# Design review: a nanobody against a surface-adhesin E family protein

Target, a surface-adhesin E family protein from Noviherbaspirillum humi: MKKALLPNEKLLLIAVFATAPAWASWTQVATHDAADVYVDLATVESVGNSKQLWMLANFKERGQGGELSLRSHIEIDCSQHATRQLKGFGHDEAMGKGQMMFSVFKPGDWKEIEGTTGDAVMKVVCSS

Starting nanobody (VHH, 118 residues): QVQLVESGGGLVQPGGSLRLSCVDSRSISGYYQMNWYRQAPGKERELVAALYSNGNTNYADSVKGRFTISRDNAKNTVYLQMRDLKPEDTAVYYCNLRDFDFAIDPPWGQGTQVTVSS

Backbone model:
Amino acid sequence: MKKALLPNEKLLLIAVFATAPAWASWTQVATHDAADVYVDLATVESVGNSKQLWMLANFKERGQGGELSLRSHIEIDCSQHATRQLKGFGHDEAMGKGQMMFSVFKPGDWKEIEGTTGDAVMKVVCSS
Amino acid sequence: QVQLVESGGGLVQPGGSLRLSCVDSRSISGYYQMNWYRQAPGKERELVAALYSNGNTNYADSVKGRFTISRDNAKNTVYLQMRDLKPEDTAVYYCNLRDFDFAIDPPWGQGTQVTVSS
Repeated sequence: MKKALLPNEKLLLIAVFATAPAWASWTQVATHDAADVYVDLATVESVGNSKQLWMLANFKERGQGGELSLRSHIEIDCSQHATRQLKGFGHDEAMGKGQMMFSVFKPGDWKEIEGTTGDAVMKVVCSS
Repeated sequence: QVQLVESGGGLVQPGGSLRLSCVDSRSISGYYQMNWYRQAPGKERELVAALYSNGNTNYADSVKGRFTISRDNAKNTVYLQMRDLKPEDTAVYYCNLRDFDFAIDPPWGQGTQVTVSS
């Protein structure tokens, strides 16, 4: 009784994850001396009575923590004129690129929106 | 609205020490940058020390080696330990805490007075 010896086939299980690139589509909504401020309009979602979205600050000078840009997931209450961060990331290159230098995952407290940058963001996001 | 309370200032002799405290009405673990500034009479407010959420620090040259910034998240407090105080350190000291919400400029507290008299 002859058993056929099959070669040990190393099936390279290539899990080809055909993911479309998740492109952030940054729209500039404000500029000031220290940074340009962007919103990813494709990420705007209604969550209860609030809006959630991604923002980016592109610094004109490297921060002392090594950052050139910050990405933040924020929540805006359009009726209360209030905002809070949900999480944020500091990056060592512009436009949220490069190495992540630091992160914060703890949601912040609600804060009243009172500045010209905040007004510009609300105008784009709340559009009422 | 977020409210900051600075404390621990006072009158001290040259060479003395003080520890300033900055207590936020809410949690401080959400800030990525925690700063101490000071303003002497007739001068602009200047950065003294910065602490980042990754633990990096930066100090003004005039205080390097004498001042130490730190935090205690459990006590919701940012500290400035000042040693070897000099008359030039006389100022109102402010903390200023930054989060990732660029829609809001961080508010200023009332500050705490440090007076170093020779």

The site centres on a face of target strands that mixes nonpolar A57, F59, L70, F102 and V104 with polar S72, T83 and Q85. Target loops border it, one carrying Q64 and G65, another K106, D109 and K111. The binder's CDR3 lies on the strands, CDR2 reaches the Q64 loop, and CDR1 spans from the strands to the D109 loop.

Numbering is sequential along each chain and follows no antibody scheme; both chains happen to have an F102. Structures and outcomes alike are computational, so each verdict rests on a predicted interface and none on an assay.

## CDR1 and CDR2 around target F102

Trial 1 swaps Y to I at position 32 in CDR1, and the design ranks far worse than the start, which remains the running best. Binder Y32 rests against target L70 and F102, whereas the I32 variant cannot be placed reliably on the target. Isoleucine is hydrophobic too, so the patch probably needs the reach or flat face of the ring as well.

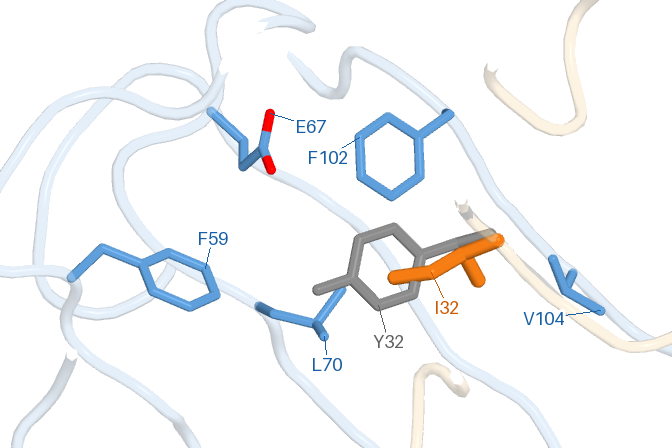
Y to I at binder position 32, with the old side chain gray, the new one orange, and target residues including L70, F102 and V104 blue. Dashes in these pictures mark polar contacts in a single prediction; some don't hold up in repeat predictions, and the text doesn't count them.

In trial 2, N to W at position 54 in CDR2 underperforms in silico and is dropped. Binder N54 touches target F102, and the larger W54 also reaches target V104, but the nanobody shifts. New contacts appear elsewhere, while binder F100 loses its backbone hydrogen bond to target Q85 and its packing against F89. Making room for the indole may cost more than its extra surface returns.

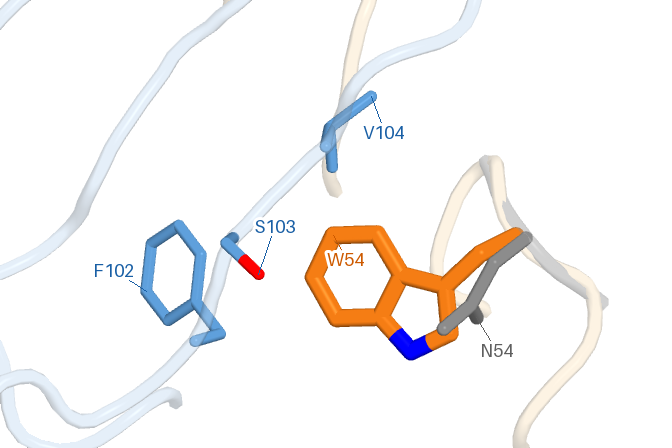
N to W at position 54 beside target F102, S103 and V104, with the old binder laid onto the new pose.

## CDR3 on the strand face

Trial 3 pairs two CDR3 swaps, F to L at position 100 and F to D at position 102. The modelled interface deteriorates sharply. Binder F100 sits among target L70, S72, Q85, G88, F89, F102 and V104, and binder F102 covers target A57, F59 and L70; the variant has no dependable pose. Shrinking one ring and putting a charge in place of the other could each harm this largely nonpolar contact, and the trial does not separate them.

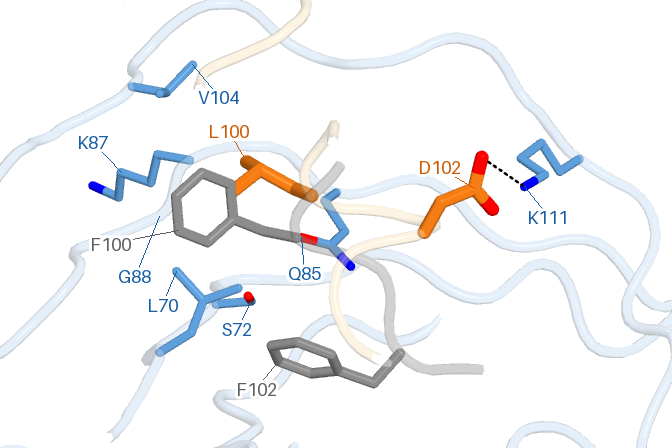
F to L at position 100 and F to D at position 102, near target L70, S72, Q85 and V104.

Trial 4 combines Y to L at position 52 in CDR2 with F to E at position 100, and ranks worse than the running best. Binder Y52 hydrogen-bonds to the backbone of target Q64 and lies against Q64, G65 and F102; L52 keeps only G65. Binder E100 retains just target Q85 from the ring's broad footprint, and the pose moves. Lost aromatic packing at either position could account for the decline.

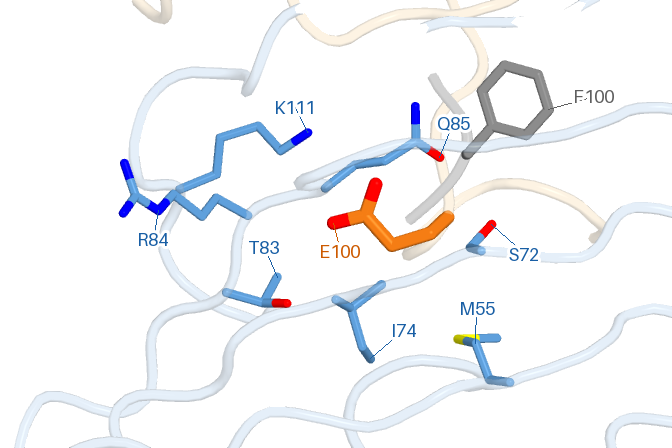
F to E at position 100, with target S72, T83, Q85 and K111 among the residues drawn.

Trial 5 makes a single swap, F to N at position 100, which underperforms heavily in silico. The ring's contacts across the strands give way to a complex too uncertain to interpret. This isolates position 100 and suggests that a small polar amide cannot fill the space beside target L70 and V104.

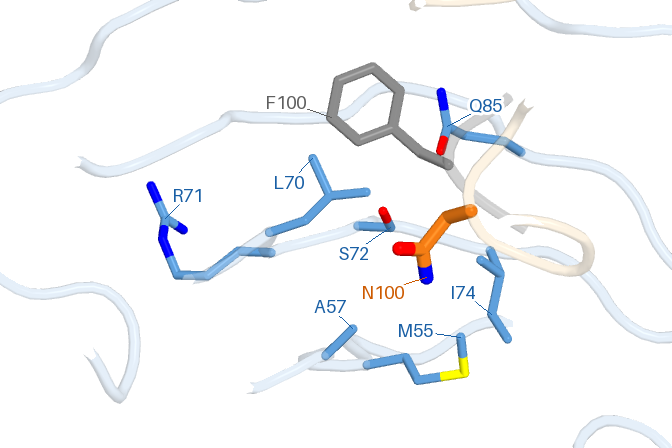
F to N at position 100, near target L70, R71, S72 and Q85.

Trial 6 changes D to T at position 101 and I to G at position 104, both in CDR3. The design ranks about level with the start, which stays the running best. Binder T101 trades the aspartate's hydrogen bond to target T83 for one to K111 and adds packing against R84 and Q85. Binder I104 covers target T83 and K111 through I113, while G104 only grazes K111 and E114. Either both positions are tolerant, or a gain at one offsets a loss at the other.

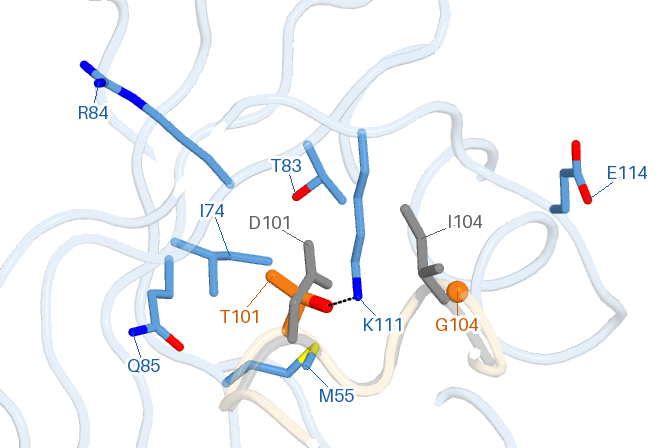
D to T at position 101 and I to G at position 104, beside target T83, R84, Q85, K111 and E114.

## The patch at target L70 and its polar neighbours

With K in place of Y at position 32, trial 7 ranks far worse. The tyrosine's contact with target L70 and F102 has no trustworthy counterpart in the variant's prediction. Lysine has length, but a flexible chain ending in a charge is probably a poor substitute for a ring on this patch.

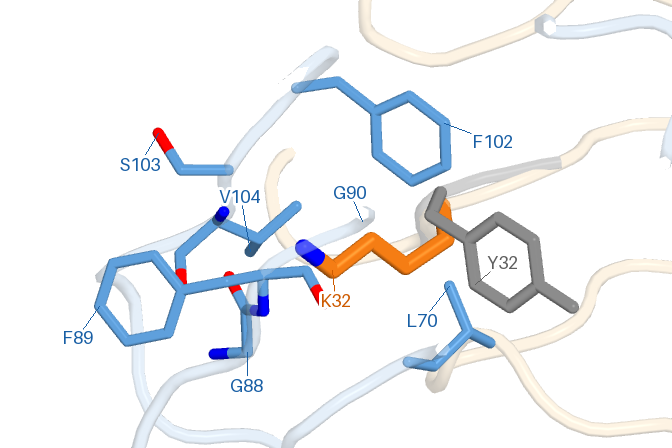
Y to K at position 32 near target L70, F102 and V104, with the variant laid onto the earlier design's pose.

Trial 8 swaps Y to L at position 32 and D to Y at position 101, and the modelled interface deteriorates severely. The swaps remove the ring beside target L70 and the carboxylate beside target T83, and no clear pose results. The other losses at position 32 make leucine a plausible cause, so this says little about tyrosine at 101.

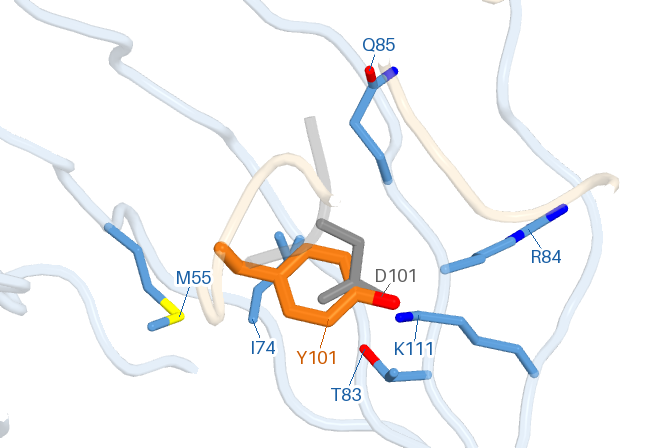
D to Y at position 101, with target I74, T83, R84, Q85 and K111.

Trial 9 joins N to Q at position 56 in CDR2 to F to S at position 100. It underperforms by a wide margin in silico. Binder N56 only brushes target G65, whereas F100 is central to the interface, and the variant's placement is unresolved. Serine's lack of nonpolar bulk is the likelier cause, in line with trial 5.

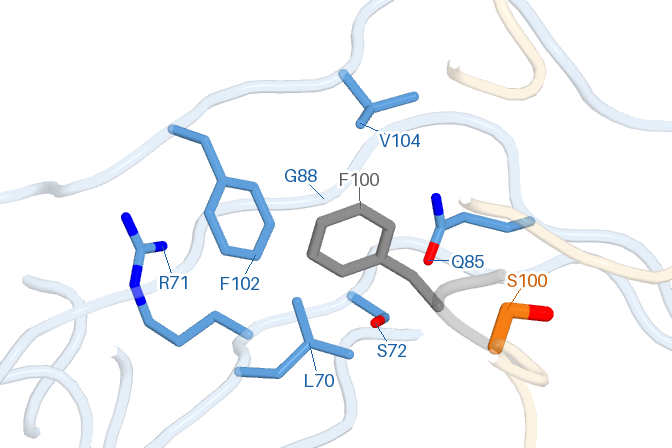
F to S at position 100, among target L70, S72, Q85, F102 and V104.

In trial 10, Y to T at position 32 ranks far worse, leaving the start as the running best. No reliable complex shows what threonine does in place of the ring. Being short and branched near the backbone, like isoleucine, it probably cannot span target L70 and F102.

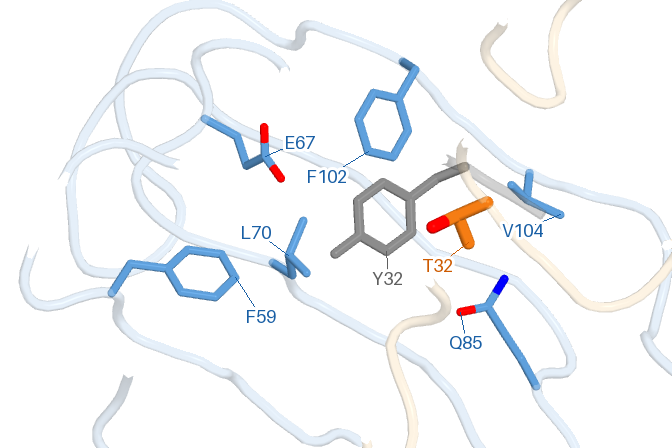
Y to T at position 32, near target E67, L70, F102 and V104.

## CDR3 at target T83 and A57

Trial 11 swaps D to N at position 101 and I to L at position 104. The modelled interface improves, and both swaps enter the running best. Binder N101 keeps the hydrogen bond and packing with target T83 but no longer leans on K111. Binder L104 holds target T83, K111 and I113 and lets go of E112. One swap removes a charge and the other moves a branch point, but these contacts do not explain the gain, and neither swap can take the credit alone.

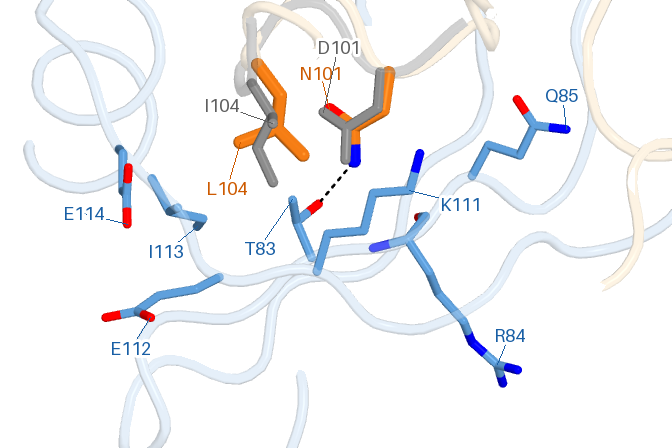
D to N at position 101 and I to L at position 104, beside target T83, K111, E112 and I113.

Trial 12 changes F to P at binder position 102 and ranks worse than the new running best. In that design the ring lies on target V37, M55, L56, A57 and L70; proline reaches only M55, A57 and S72. Binder D105 gains hydrogen bonds to target T116 and T117, while binder G30 loses its bond to target Q85. The smaller hydrophobic footprint, perhaps together with proline's constraint on the loop, appears to outweigh the additions, and phenylalanine stays.

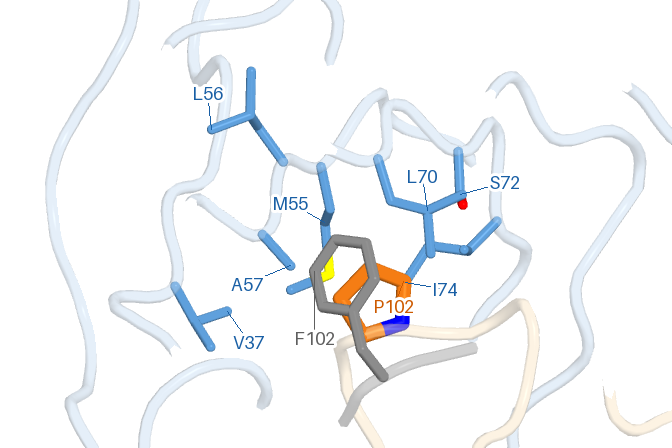
F to P at binder position 102, with target V37, M55, A57, L70 and S72.

## CDR1 from the strands to the D109 loop

Trial 13 combines Y to N at position 32 with S to D at position 53 in CDR2, and underperforms badly in silico. In the running best, binder Y32 covers target L70 and F102, and binder S53 hydrogen-bonds to the backbone of target S103. The variant yields no credible pose. Losing the ring may be enough, although a carboxylate beside the target backbone could also hurt.

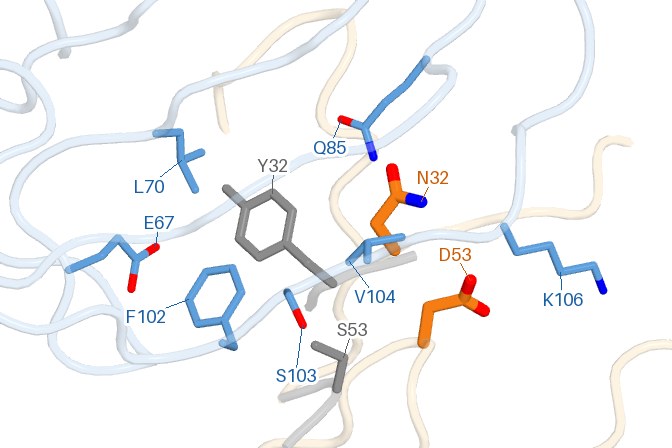
Y to N at position 32 and S to D at position 53, near target L70, F102, S103 and V104.

Trial 14 makes adjacent CDR1 swaps, G to P at position 30 and Y to W at position 31. The result ranks far worse. Binder G30 hydrogen-bonds through its backbone to target Q85, and Y31 only skims target V104 and K111; the new contacts cannot be read with confidence. Proline lacks a backbone NH and restricts loop shape, while tryptophan adds bulk, so either could be responsible.

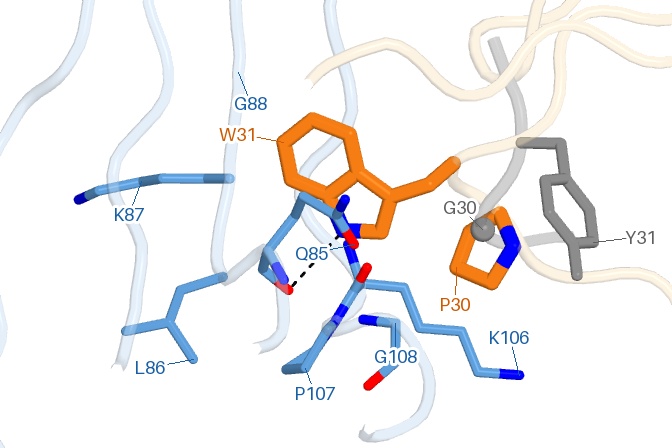
G to P at position 30 and Y to W at position 31, beside target Q85, K87, K106 and G108.

In trial 15, G to Q at position 30 outperforms the running best in silico and is carried forward with N101 and L104. The backbone hydrogen bond to target Q85 survives. The new side chain settles against target G108 and hydrogen-bonds to both the backbone and side chain of D109, and binder N58 regains a hydrogen bond to target Q64. The gain plausibly comes from an amide long enough to engage a loop that glycine, with no side chain, leaves unused.

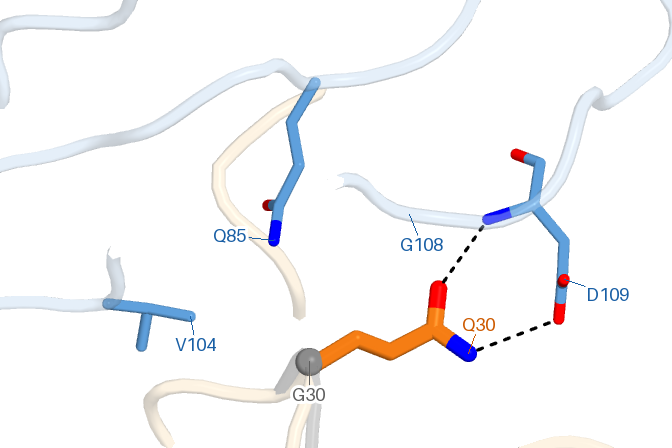
G to Q at position 30, with target Q85, V104, G108 and D109.

Trial 16 swaps R to Y at position 26 in CDR1 and F to W at position 100, and the modelled interface deteriorates steeply. Binder R26 forms a salt bridge with target D109 and F100 fits against the strands, but the variant finds no convincing placement. Tyrosine cannot keep the charge pair, and tryptophan may be too large for the space. Their separate effects are unknown.

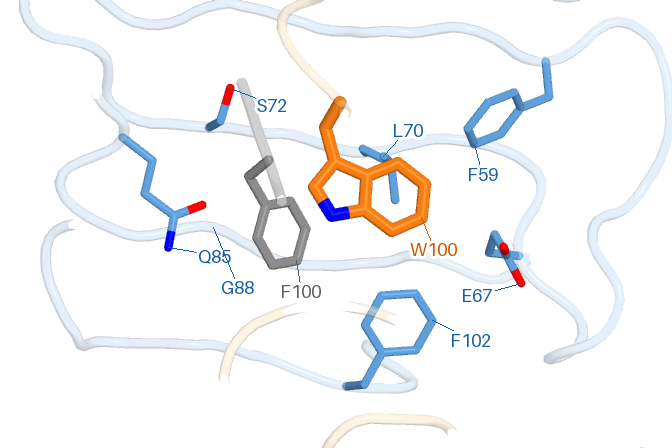
F to W at position 100 near target L70, S72, Q85 and F102, with the variant laid onto the earlier design's pose.

Trial 17 pairs R to Y at position 26 with Y to I at position 32. It ranks worse and is not kept. Binder Y26 lies against target D109 and K111 without the salt bridge, while I32 scarcely reaches target L70 and misses F102. The pose shifts, and binder Y52 loses its hold on target G65. The thin contact at I32 supports the reading of trial 1, though the contacts do not explain why the drop is smaller here.

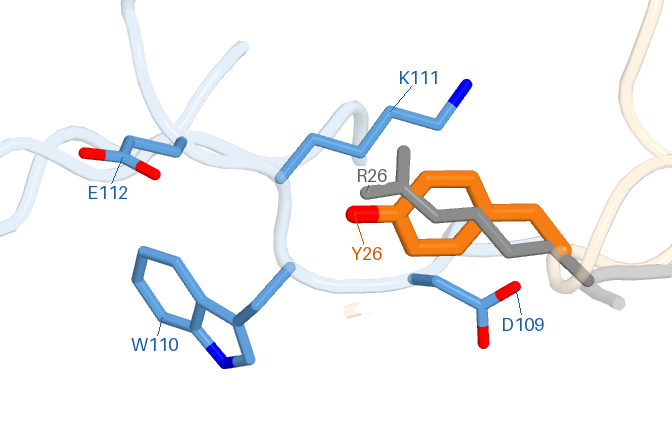
R to Y at position 26 beside target D109, W110, K111 and E112, with the old binder laid onto the new pose.

## The interface as a whole

The best design overall comes from trial 15 and carries G to Q at position 30, D to N at position 101 and I to L at position 104. It ranks far better than the start, and its interface is predicted with moderate confidence.

Final sequence: QVQLVESGGGLVQPGGSLRLSCVDSRSISQYYQMNWYRQAPGKERELVAALYSNGNTNYADSVKGRFTISRDNAKNTVYLQMRDLKPEDTAVYYCNLRDFNFALDPPWGQGTQVTVSS

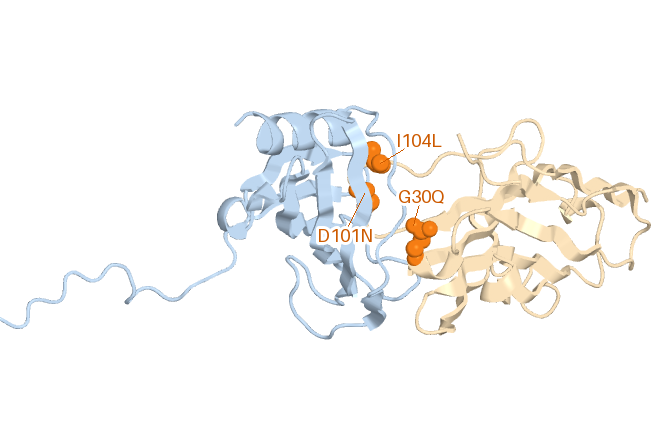
The whole final complex, with the target pale blue, the binder pale orange, and the side chains that differ from the start as orange spheres.

The predictions favor an aromatic core on the target's strands: binder F100 among target L70, Q85 and V104, binder Y32 on target L70 and F102, and binder F102 over target M55, A57 and L70. Single swaps support all three, and every design that alters one ranks worse. Binder Y52 at the target's Q64 loop and binder R26 opposite target D109 also look worth keeping, though they are changed only alongside other positions.

Around that core, the predictions favor a glutamine at binder position 30, which hydrogen-bonds to target D109 while preserving the backbone bond to Q85. Near target T83 they favor a neutral amide at binder position 101 together with leucine at 104.

They disfavor branched aliphatic, small polar or charged replacements for binder Y32, a small polar residue at 100, proline at 102 and tryptophan at 54. Proline at 30 and leucine, glutamate or tryptophan at 100 are also suspect, on the weaker evidence of paired swaps.